Target: Colicin D immunity protein domain-containing protein from an unclassified Bradyrhizobium (possibly a single domain of it): MNPIDEIRGLLTKILREPSSRKETVKEFERYYGGIGTIARRSIGGDVLDILDDLVYDLAFYVPDPATRAQDPSYYGDERLVKEVDVALRLLSQAGIVVPLGQR

Starting binder, a nanobody numbered sequentially along its chain: EVQLVESGGGLVQAGGSLRLSCAASGSEVSQGNSGWYRQAPGKQRVVVASINKREITDYSNSVKGRFTISRDNAKNTVYLQMNSLKPEDTAVYYCWLRSRRPDLYWGQGTQVTVSS

Co-folded model of the target and the binder:
Amino acid sequence: MNPIDEIRGLLTKILREPSSRKETVKEFERYYGGIGTIARRSIGGDVLDILDDLVYDLAFYVPDPATRAQDPSYYGDERLVKEVDVALRLLSQAGIVVPLGQR
Amino acid sequence: EVQLVESGGGLVQAGGSLRLSCAASGSEVSQGNSGWYRQAPGKQRVVVASINKREITDYSNSVKGRFTISRDNAKNTVYLQMNSLKPEDTAVYYCWLRSRRPDLYWGQGTQVTVSS
Repeated sequence: MNPIDEIRGLLTKILREPSSRKETVKEFERYYGGIGTIARRSIGGDVLDILDDLVYDLAFYVPDPATRAQDPSYYGDERLVKEVDVALRLLSQAGIVVPLGQR
Repeated sequence: EVQLVESGGGLVQAGGSLRLSCAASGSEVSQGNSGWYRQAPGKQRVVVASINKREITDYSNSVKGRFTISRDNAKNTVYLQMNSLKPEDTAVYYCWLRSRRPDLYWGQGTQVTVSS
């Protein structure tokens, strides 16, 4: 399975399966953080920028309300859904690229 | 270094509106997370609103529907539009900025007082 399909699957699971959401976020971070140079080249710079921004923001996802209150940048499930939903939309847009110089 | 300067606070009647501004220097508000928290006298700081690089916003339940966070990247400024103000919104409002570095920066705060 290509890396983009695996990533979309993990992000979709975050949206669809609230009970495992924290674990699925960690799985995505492990998967994306572990892809090698060849896979990164196949993904492309625009997609890598989207995913790098998402991973940065996911570091502030804190499902526990008491822990979340310790830092104003921490957020919970409601914003996590927005973060993932926006990322999925941007990935779909990045995948619609007409090759230059070809008809 | 990074500096944040809040303005726009003041005294307003309940039901009124204020717009707070947070002018940043030394870091770009467009490249990280920023937002507002507030602290009433004798109380702990509480989160008000946040906005990230992608302009995804988040609000505390007590201000949802009344407050709107936004930013102007060209002016390197974050705003908090506060409508339908209540006496319980009385506090010192601080803006904060977390750049792509791990450090969290704070302004000196601006006083908002809502009279009944």

All structures and binding outcomes here are predictions from modelled interfaces, not measurements.

## Step 1: Asn33Ala/Arg54Tyr/Glu55Gly

What follows from Asn33Ala/Arg54Tyr/Glu55Gly? In the binder's CDR2, Arg54 forms a salt bridge with target Asp53, hydrogen-bonds to the Ile50 backbone and rests against Ile50 and Leu90. Neighbouring Glu55 has no lasting contact, and CDR1's Asn33 only grazes the target.

Prediction: The modelled interaction gets much weaker, with no reliable binding arrangement. Losing the arginine's contacts may matter, but the three mutations cannot be separated here.

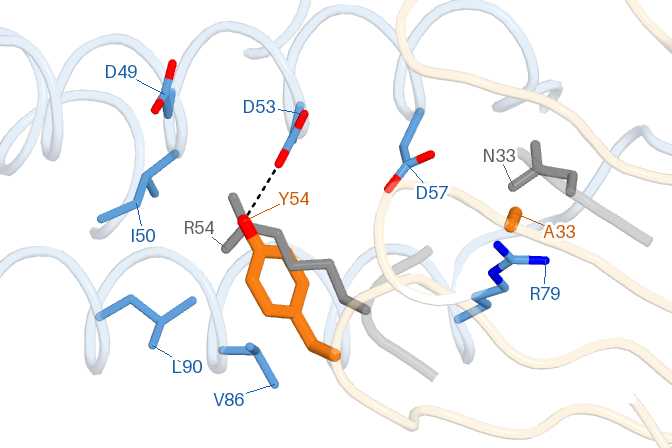
Arg54Tyr and Asn33Ala near target Ile50, Asp53, Asp57 and Arg79, with old side chains gray, new ones orange and target residues blue. Here and below, any dashes link polar atoms that lie close in one sampled model; a bond that most other predictions lack is treated as absent in the text.

## Step 2: Arg54Tyr

What does Arg54Tyr do alone, replacing the binder's salt bridge partner for target Asp53 with a neutral ring?

Prediction: Again the modelled interaction is much weaker, and the binder finds no clear placement. The starting design probably depends on the arginine's contacts, though another background need not.

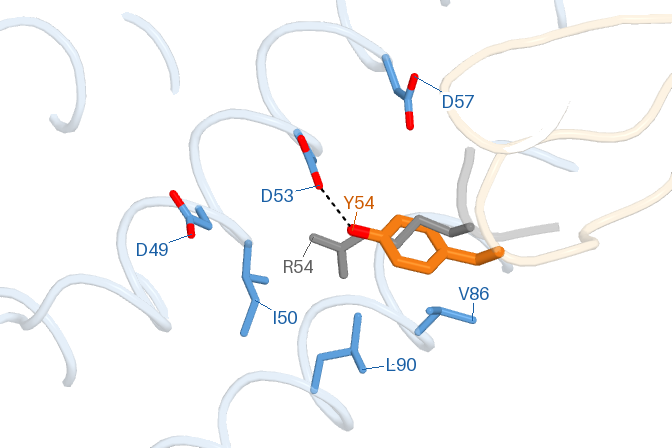
Arg54Tyr beside target Ile50, Asp53 and Leu90.

## Step 3: Asp58Asn

Binder Asp58, in CDR2, lies against target Arg79 but also near the similarly charged Glu78. How does the neutralizing mutation Asp58Asn fare?

Prediction: It weakens the modelled interaction and leaves the docking uncertain. Attraction to the target's Arg79 may be worth more than relief from repulsion by Glu78.

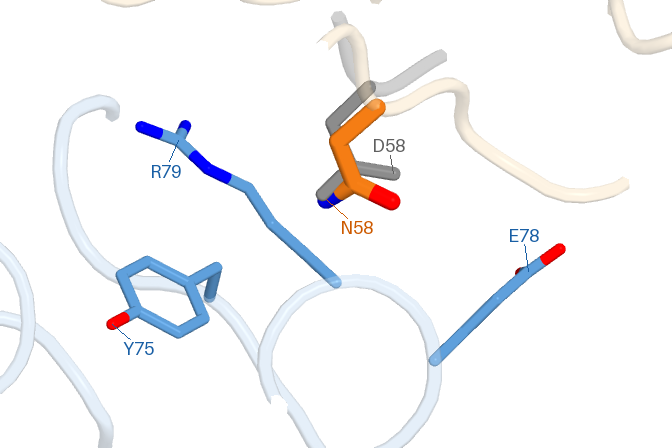
Asp58Asn with target Tyr75, Glu78 and Arg79.

## Step 4: Arg54Ile

Binder Arg54 touches the target's hydrophobic Ile50 and Leu90 as well as Asp53. What happens with the purely hydrophobic Arg54Ile?

Prediction: The modelled interaction weakens, and no dependable complex emerges. Isoleucine is shorter and cannot hydrogen-bond through its side chain, which may suit this partly polar patch poorly.

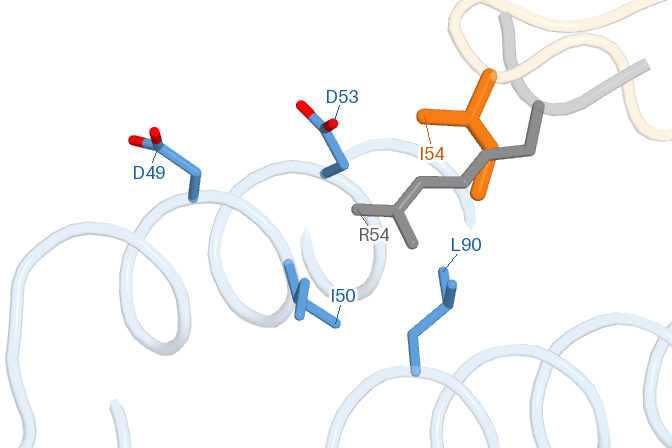
Arg54Ile near target Ile50, Asp53 and Leu90.

## Step 5: Arg54Lys/Trp96Gln

Binder Arg54 pairs with target Asp53, while CDR3's Trp96 lies against target Pro72 and Ser73. What is the effect of Arg54Lys/Trp96Gln?

Prediction: A large weakening of the modelled interaction follows, without a trustworthy pose. Lysine keeps the charge but offers fewer hydrogen bonds, and glutamine lacks a ring to cover the proline. Either could be responsible.

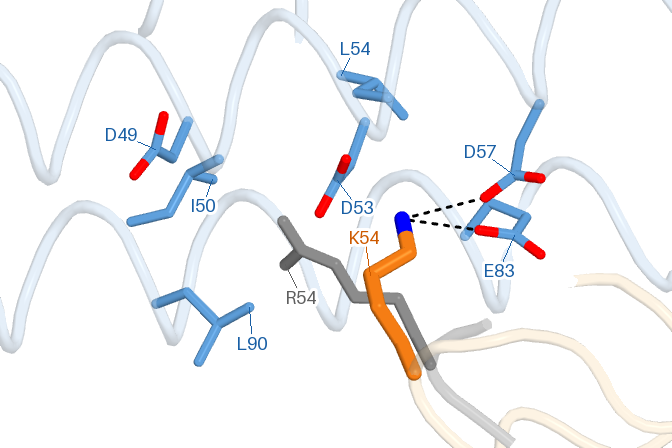
Arg54Lys among target Asp49, Ile50, Asp53 and Asp57.

## Step 6: Lys53Pro

Lys53 in the binder's CDR2 leans on target Asp53 and forms a salt bridge with it. What does Lys53Pro bring?

Prediction: The modelled interaction becomes far weaker, and the binder's position is unresolved. Proline removes the charge and constrains the backbone, so it may both break the pairing and distort the loop.

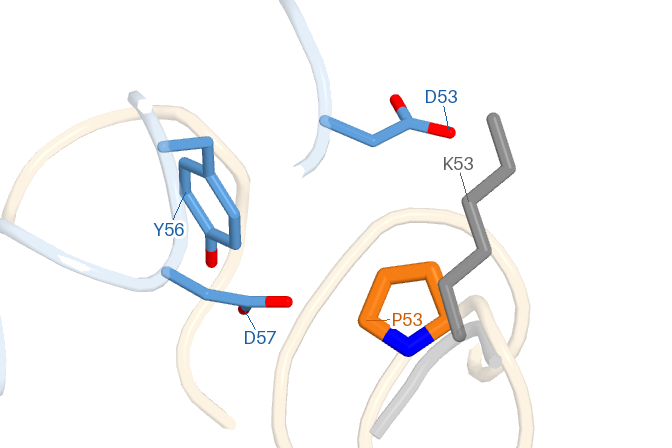
Lys53Pro facing target Asp53, Tyr56 and Asp57.

## Step 7: Asn52Ser/Ser99Asp

Binder Asn52, in CDR2, hydrogen-bonds to target Asp57 and Glu83, and the backbone of CDR3's Ser99 bonds to target Tyr56. How does Asn52Ser/Ser99Asp compare?

Prediction: The modelled interaction gets stronger, making this the current lead. Ser52 keeps the bond to target Glu83 and Asp99 the backbone bond to Tyr56, while binder Thr57 loses its backbone bond to target Lys82. In this lead, binder Asn33 bonds to target Asp57, and Arg54 now meets target Glu83 and Val86. The smaller serine may let the loop settle differently, but neither mutation can be credited alone.

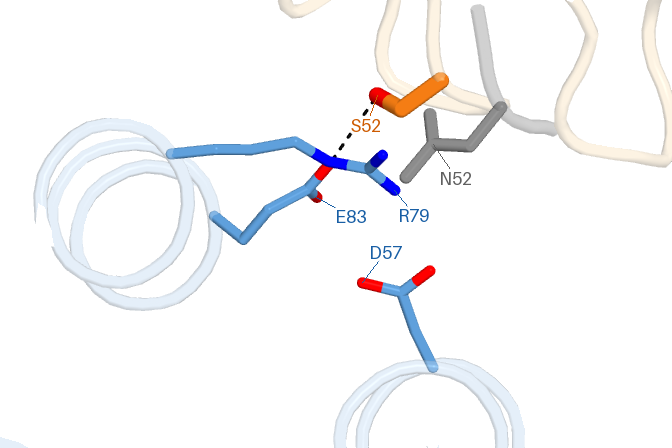
Asn52Ser near target Asp57, Arg79 and Glu83.

## Step 8: Asn33Thr/Arg54Tyr

In the current lead, Asn33 hydrogen-bonds to target Asp57, and Arg54 forms a salt bridge with target Glu83 while touching Val86. What comes of Asn33Thr/Arg54Tyr?

Prediction: The result is a weaker modelled interaction. Thr33 bonds to target Arg79 instead, and Tyr54 bonds to target Asp53 and lies across Asp53, Val86 and Leu90. The ring finds a place, but these contacts apparently do not repay those given up.

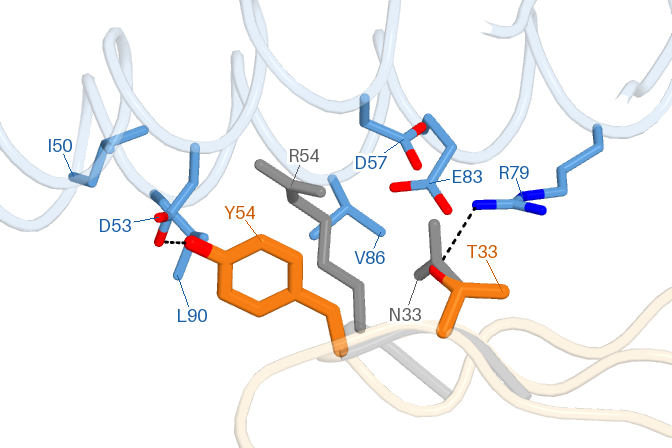
Arg54Tyr and Asn33Thr with target Asp53, Asp57, Arg79, Val86 and Leu90.

## Step 9: Arg54Tyr/Trp96Met

What about Arg54Tyr/Trp96Met, which changes both the binder's salt bridge partner for target Glu83 and the ring covering target Pro72 and Ser73?

Prediction: The modelled interaction falls sharply, with no convincing placement. Since Tyr54 could dock in step 8, suspicion falls on the flexible methionine replacing a flat ring, although the two designs also differ at position 33.

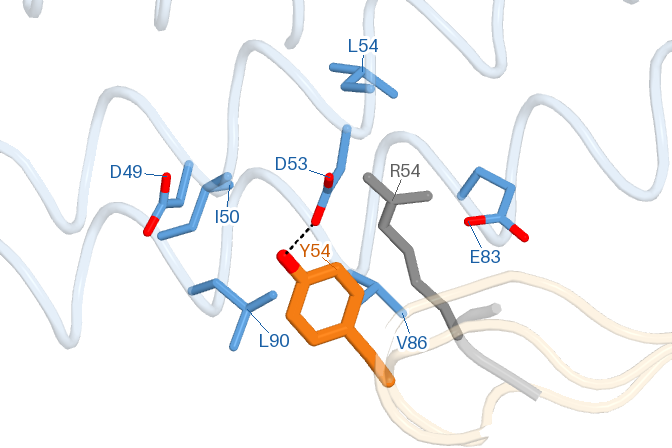
Arg54Tyr near target Asp53, Glu83, Val86 and Leu90.

## Step 10: Ile56Leu/Trp96Ile

Binder Ile56, in CDR2, sits against target Lys82, Glu83 and Val86, and Trp96 against target Pro72 and Ser73. How does the all-hydrophobic Ile56Leu/Trp96Ile do?

Prediction: It makes the modelled interaction much weaker and the pose unreliable. Every Trp96 replacement so far has fared this way, suggesting that the ring matters, but each came with another mutation. Here leucine's different branching could also contribute.

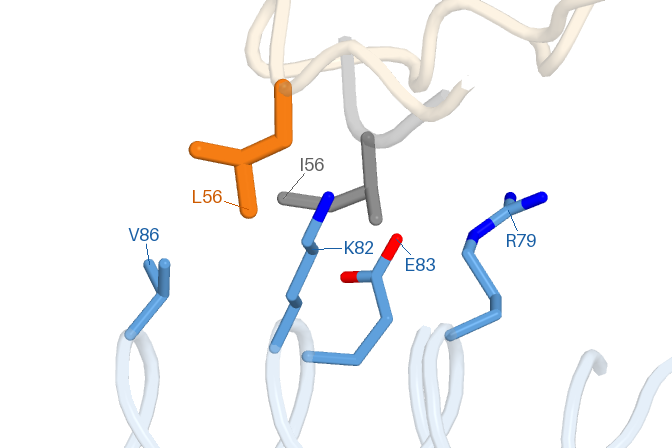
Ile56Leu against target Lys82, Glu83 and Val86.

## Step 11: Asn33Tyr/Ser52Lys

Binder Asn33 and Ser52 hydrogen-bond to target Asp57 and Glu83, respectively. What happens when Asn33Tyr/Ser52Lys enlarges both?

Prediction: The modelled interaction is weaker. Yet Tyr33 reaches target Tyr56, Phe60, Ser73 and Arg79, and Lys52 forms salt bridges with target Asp57 and Glu83. Meanwhile, binder Arg54 switches from target Glu83 to Asp53, and Ile56 loses touch with target Lys82 and Glu83. The added bulk may displace CDR2, offsetting the new contacts.

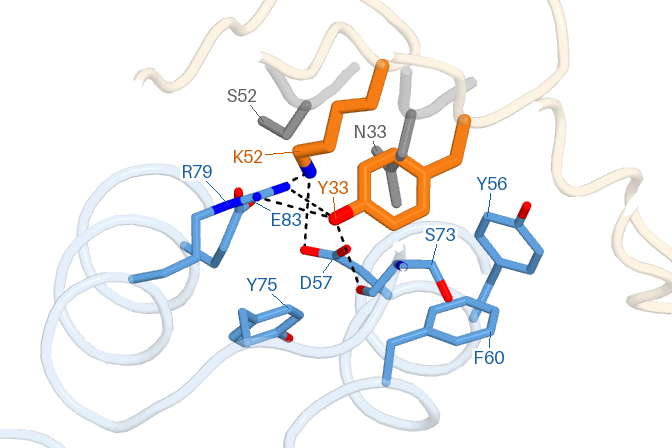
Asn33Tyr and Ser52Lys among target Tyr56, Asp57, Phe60, Arg79 and Glu83.

## Step 12: Asn33Thr/Arg54Tyr/Asp103Asn

Binder Asn33 bonds to target Asp57, Arg54 meets target Glu83 and Val86, and CDR3's Asp103 has no persistent contact. Where does Asn33Thr/Arg54Tyr/Asp103Asn land?

Prediction: The modelled interaction strengthens, and all three mutations enter the current lead. Tyr54 bonds to the target's Ile50 backbone and covers Asp53, Val86 and Leu90. Thr33 makes only glancing contact, and binder Pro102 now touches target Phe60.

Only Asp103Asn separates this design from step 8, yet Asn103 makes no steady contact either. Its effect is probably indirect, perhaps through the shape of CDR3 or reduced negative charge near an acidic surface.

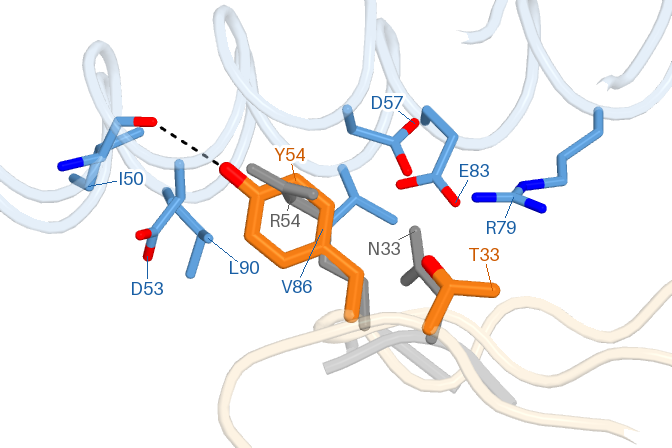
Arg54Tyr and Asn33Thr beside target Ile50, Asp53, Asp57, Val86 and Leu90.

## Step 13: Ser52Ala/Lys53Arg

Binder Ser52 hydrogen-bonds to target Glu83, and Lys53 pairs with target Asp53. What does Ser52Ala/Lys53Arg do?

Prediction: The modelled interaction is essentially unchanged, so the current lead stays. Arg53 preserves the salt bridge. Ala52 loses the hydrogen bond, while binder Thr57 regains its backbone bond to target Lys82. Small size at 52 and positive charge at 53 may matter more than the exact residues.

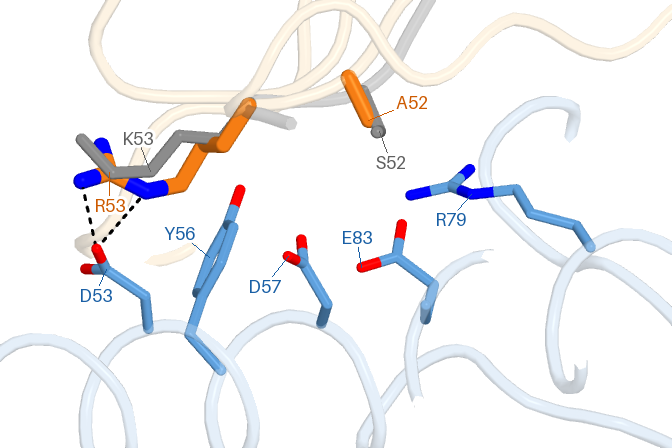
Lys53Arg and Ser52Ala near target Asp53, Asp57 and Glu83.

## Step 14: Gln31Ile/Arg98Gly

CDR1's Gln31 just brushes target Tyr56. CDR3's Arg98 forms a salt bridge with target Asp71, hydrogen-bonds to Ser73, rests on Phe60 and bonds through its backbone to Tyr56. How does Gln31Ile/Arg98Gly turn out?

Prediction: The modelled interaction gets far weaker, with no well-defined complex. Glycine removes a richly connected side chain and loosens the loop, making it the likelier cause, though it is not tested alone.

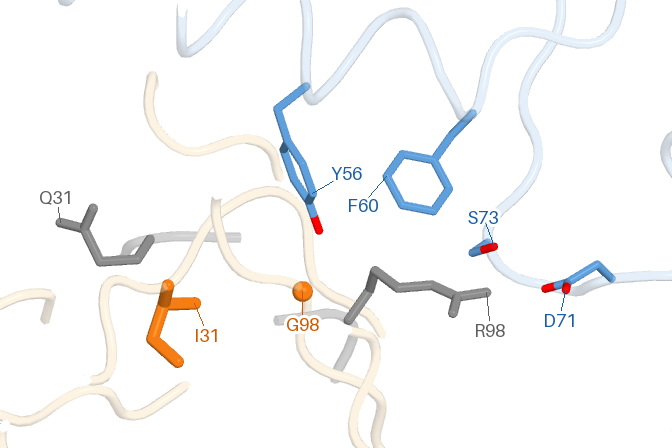
Arg98Gly and Gln31Ile with target Tyr56, Phe60, Asp71 and Ser73.

## Step 15: Arg100Leu

Arg100 in the binder's CDR3 lies along target Tyr56 and forms a salt bridge with Asp53. What is the effect of Arg100Leu?

Prediction: This mutation weakens the modelled interaction. Leucine still touches target Tyr56, but the salt bridge disappears, as does the backbone bond from binder Arg98 to Tyr56. The charged tip probably both attracts the target and helps position the loop.

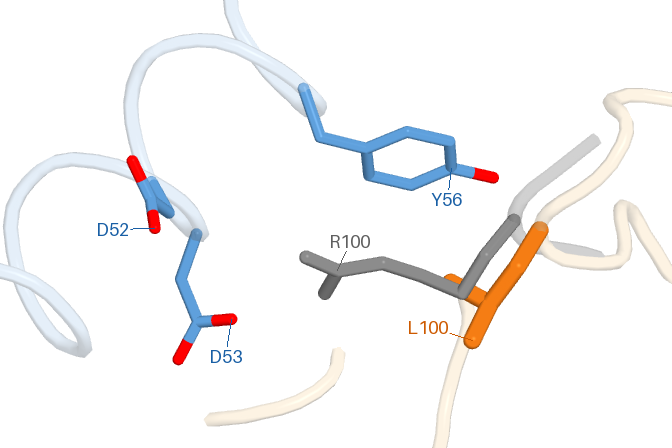
Arg100Leu beside target Asp52, Asp53 and Tyr56.

## Step 16: Ile56Val

Binder Ile56 contacts target Lys82, Glu83 and Val86. What happens when Ile56Val shortens it by one carbon?

Prediction: A stronger modelled interaction makes this the current lead. Val56 still touches target Lys82 and Glu83 but no longer Val86. The contacts do not explain the gain, though a smaller side chain with the same branching might fit more easily against the helix.

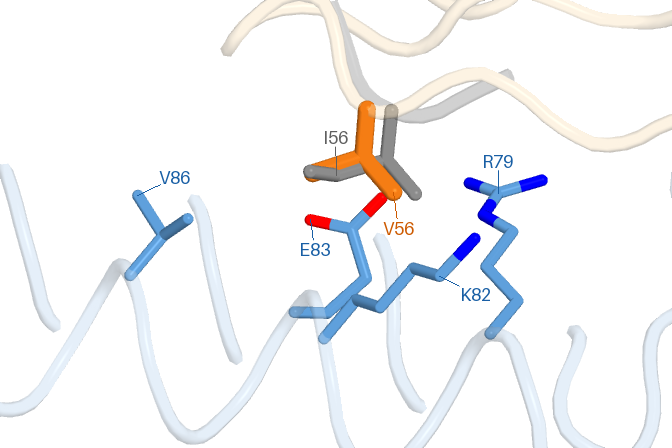
Ile56Val against target Lys82, Glu83 and Val86.

## Step 17: Thr33Ser/Asp58Ile/Arg98Asp

Binder Thr33 skims the target, Asp58 lies against target Arg79, and Arg98 engages target Tyr56, Phe60, Asp71 and Ser73. What results from Thr33Ser/Asp58Ile/Arg98Asp?

Prediction: The modelled interaction drops steeply, and no credible pose remains. Asp98 would bring a negative charge toward target Asp71, while Ile58 removes one beside Arg79. Both are plausible causes, but their shares are unknown.

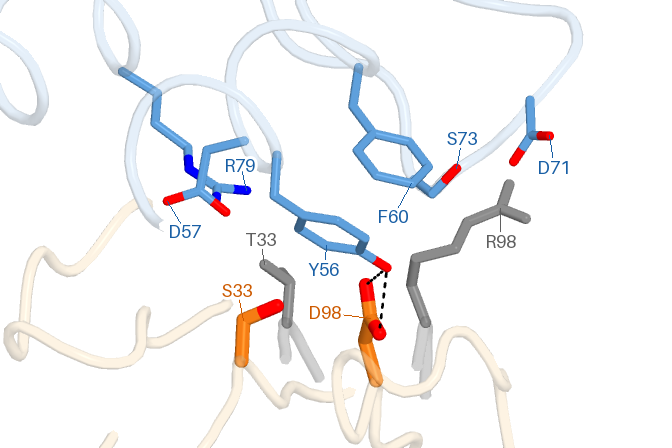
Arg98Asp and Thr33Ser near target Tyr56, Phe60, Asp71 and Ser73.

## Step 18: Thr33Ser/Leu104Phe

Binder Thr33 lightly touches target Tyr56, Asp57 and Arg79, and CDR3's Leu104 rests on target Pro72. How does Thr33Ser/Leu104Phe compare?

Prediction: The modelled interaction comes out weaker. Ser33 grazes only target Tyr56, and Phe104 keeps the Pro72 contact. Binder Arg45 gains contacts with target Gln70 and Pro72, and Ser50 bonds to target Arg79. These additions do not account for the decline, which might reflect a less comfortable fit.

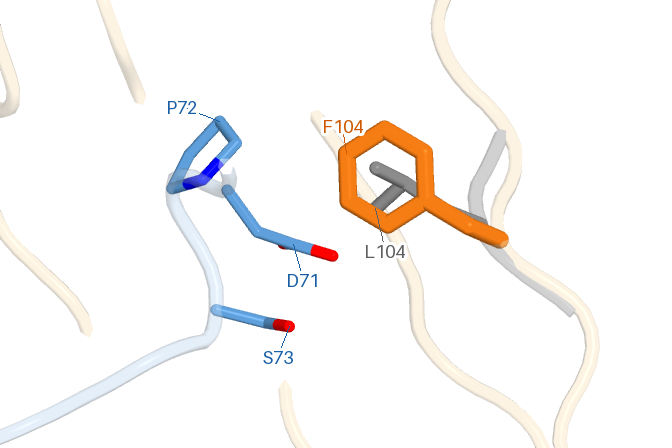
Leu104Phe by target Asp71, Pro72 and Ser73.

## Step 19: Pro102Trp/Leu104Val

In CDR3, Pro102 touches target Phe60 and Leu104 touches target Pro72. What does Pro102Trp/Leu104Val produce?

Prediction: The modelled interaction is much weaker, and the binder cannot be placed with confidence. Tryptophan adds bulk and removes proline's backbone constraint, while valine has less reach. Either might unsettle the loop.

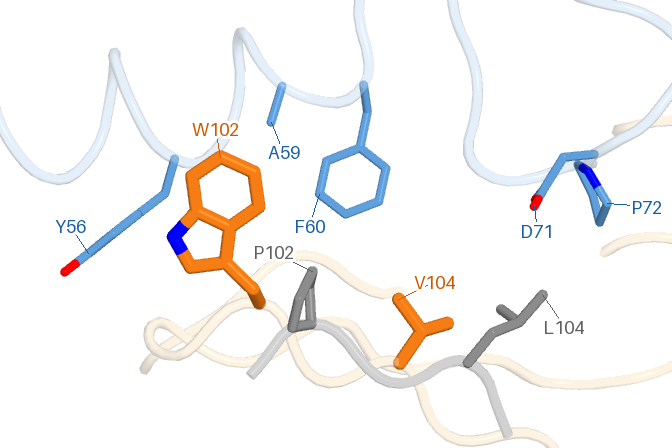
Pro102Trp and Leu104Val near target Tyr56, Phe60 and Pro72.

## The final design and the target's preferences

The best design overall comes from step 16 and carries Asn33Thr/Asn52Ser/Arg54Tyr/Ile56Val/Ser99Asp/Asp103Asn. Its predicted interaction is much stronger than the starting design's, with a confidently modelled interface.

Final sequence: EVQLVESGGGLVQAGGSLRLSCAASGSEVSQGTSGWYRQAPGKQRVVVASISKYEVTDYSNSVKGRFTISRDNAKNTVYLQMNSLKPEDTAVYYCWLRDRRPNLYWGQGTQVTVSS

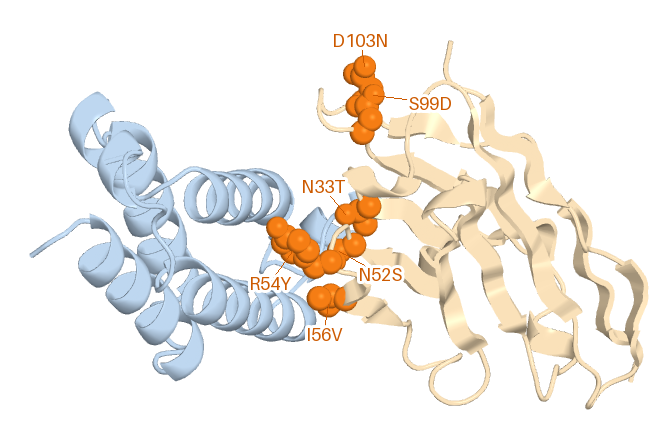
The final complex, with the target pale blue, the binder pale orange and side chains that differ from the start as orange spheres.

The predictions favor positive side chains at binder positions 53 and 100, facing target Asp53, and arginine at 98, reaching target Asp71, Ser73 and Phe60. They also favor aspartate at binder position 58, beside target Arg79. Around target Pro72, the preferred designs keep a hydrophobic cluster of binder Trp96 and Leu104 with framework Tyr37 and Val47.

Along the target helix bearing Lys82 and Glu83, the predictions favor compact binder residues: serine or alanine at 52 and valine at 56. Position 54 depends on context. Tyrosine covers target Asp53, Val86 and Leu90, but comes out ahead only in the design combining it with Ser52, Asp99, Thr33 and neutral Asn103.

The modelled results argue against proline at binder position 53 and against removing the charges at 58 or 100. On evidence from combined mutations only, they also discourage replacing Trp96, Arg98, Pro102 or Leu104, or adding bulk at both 33 and 52, even when that creates more contacts.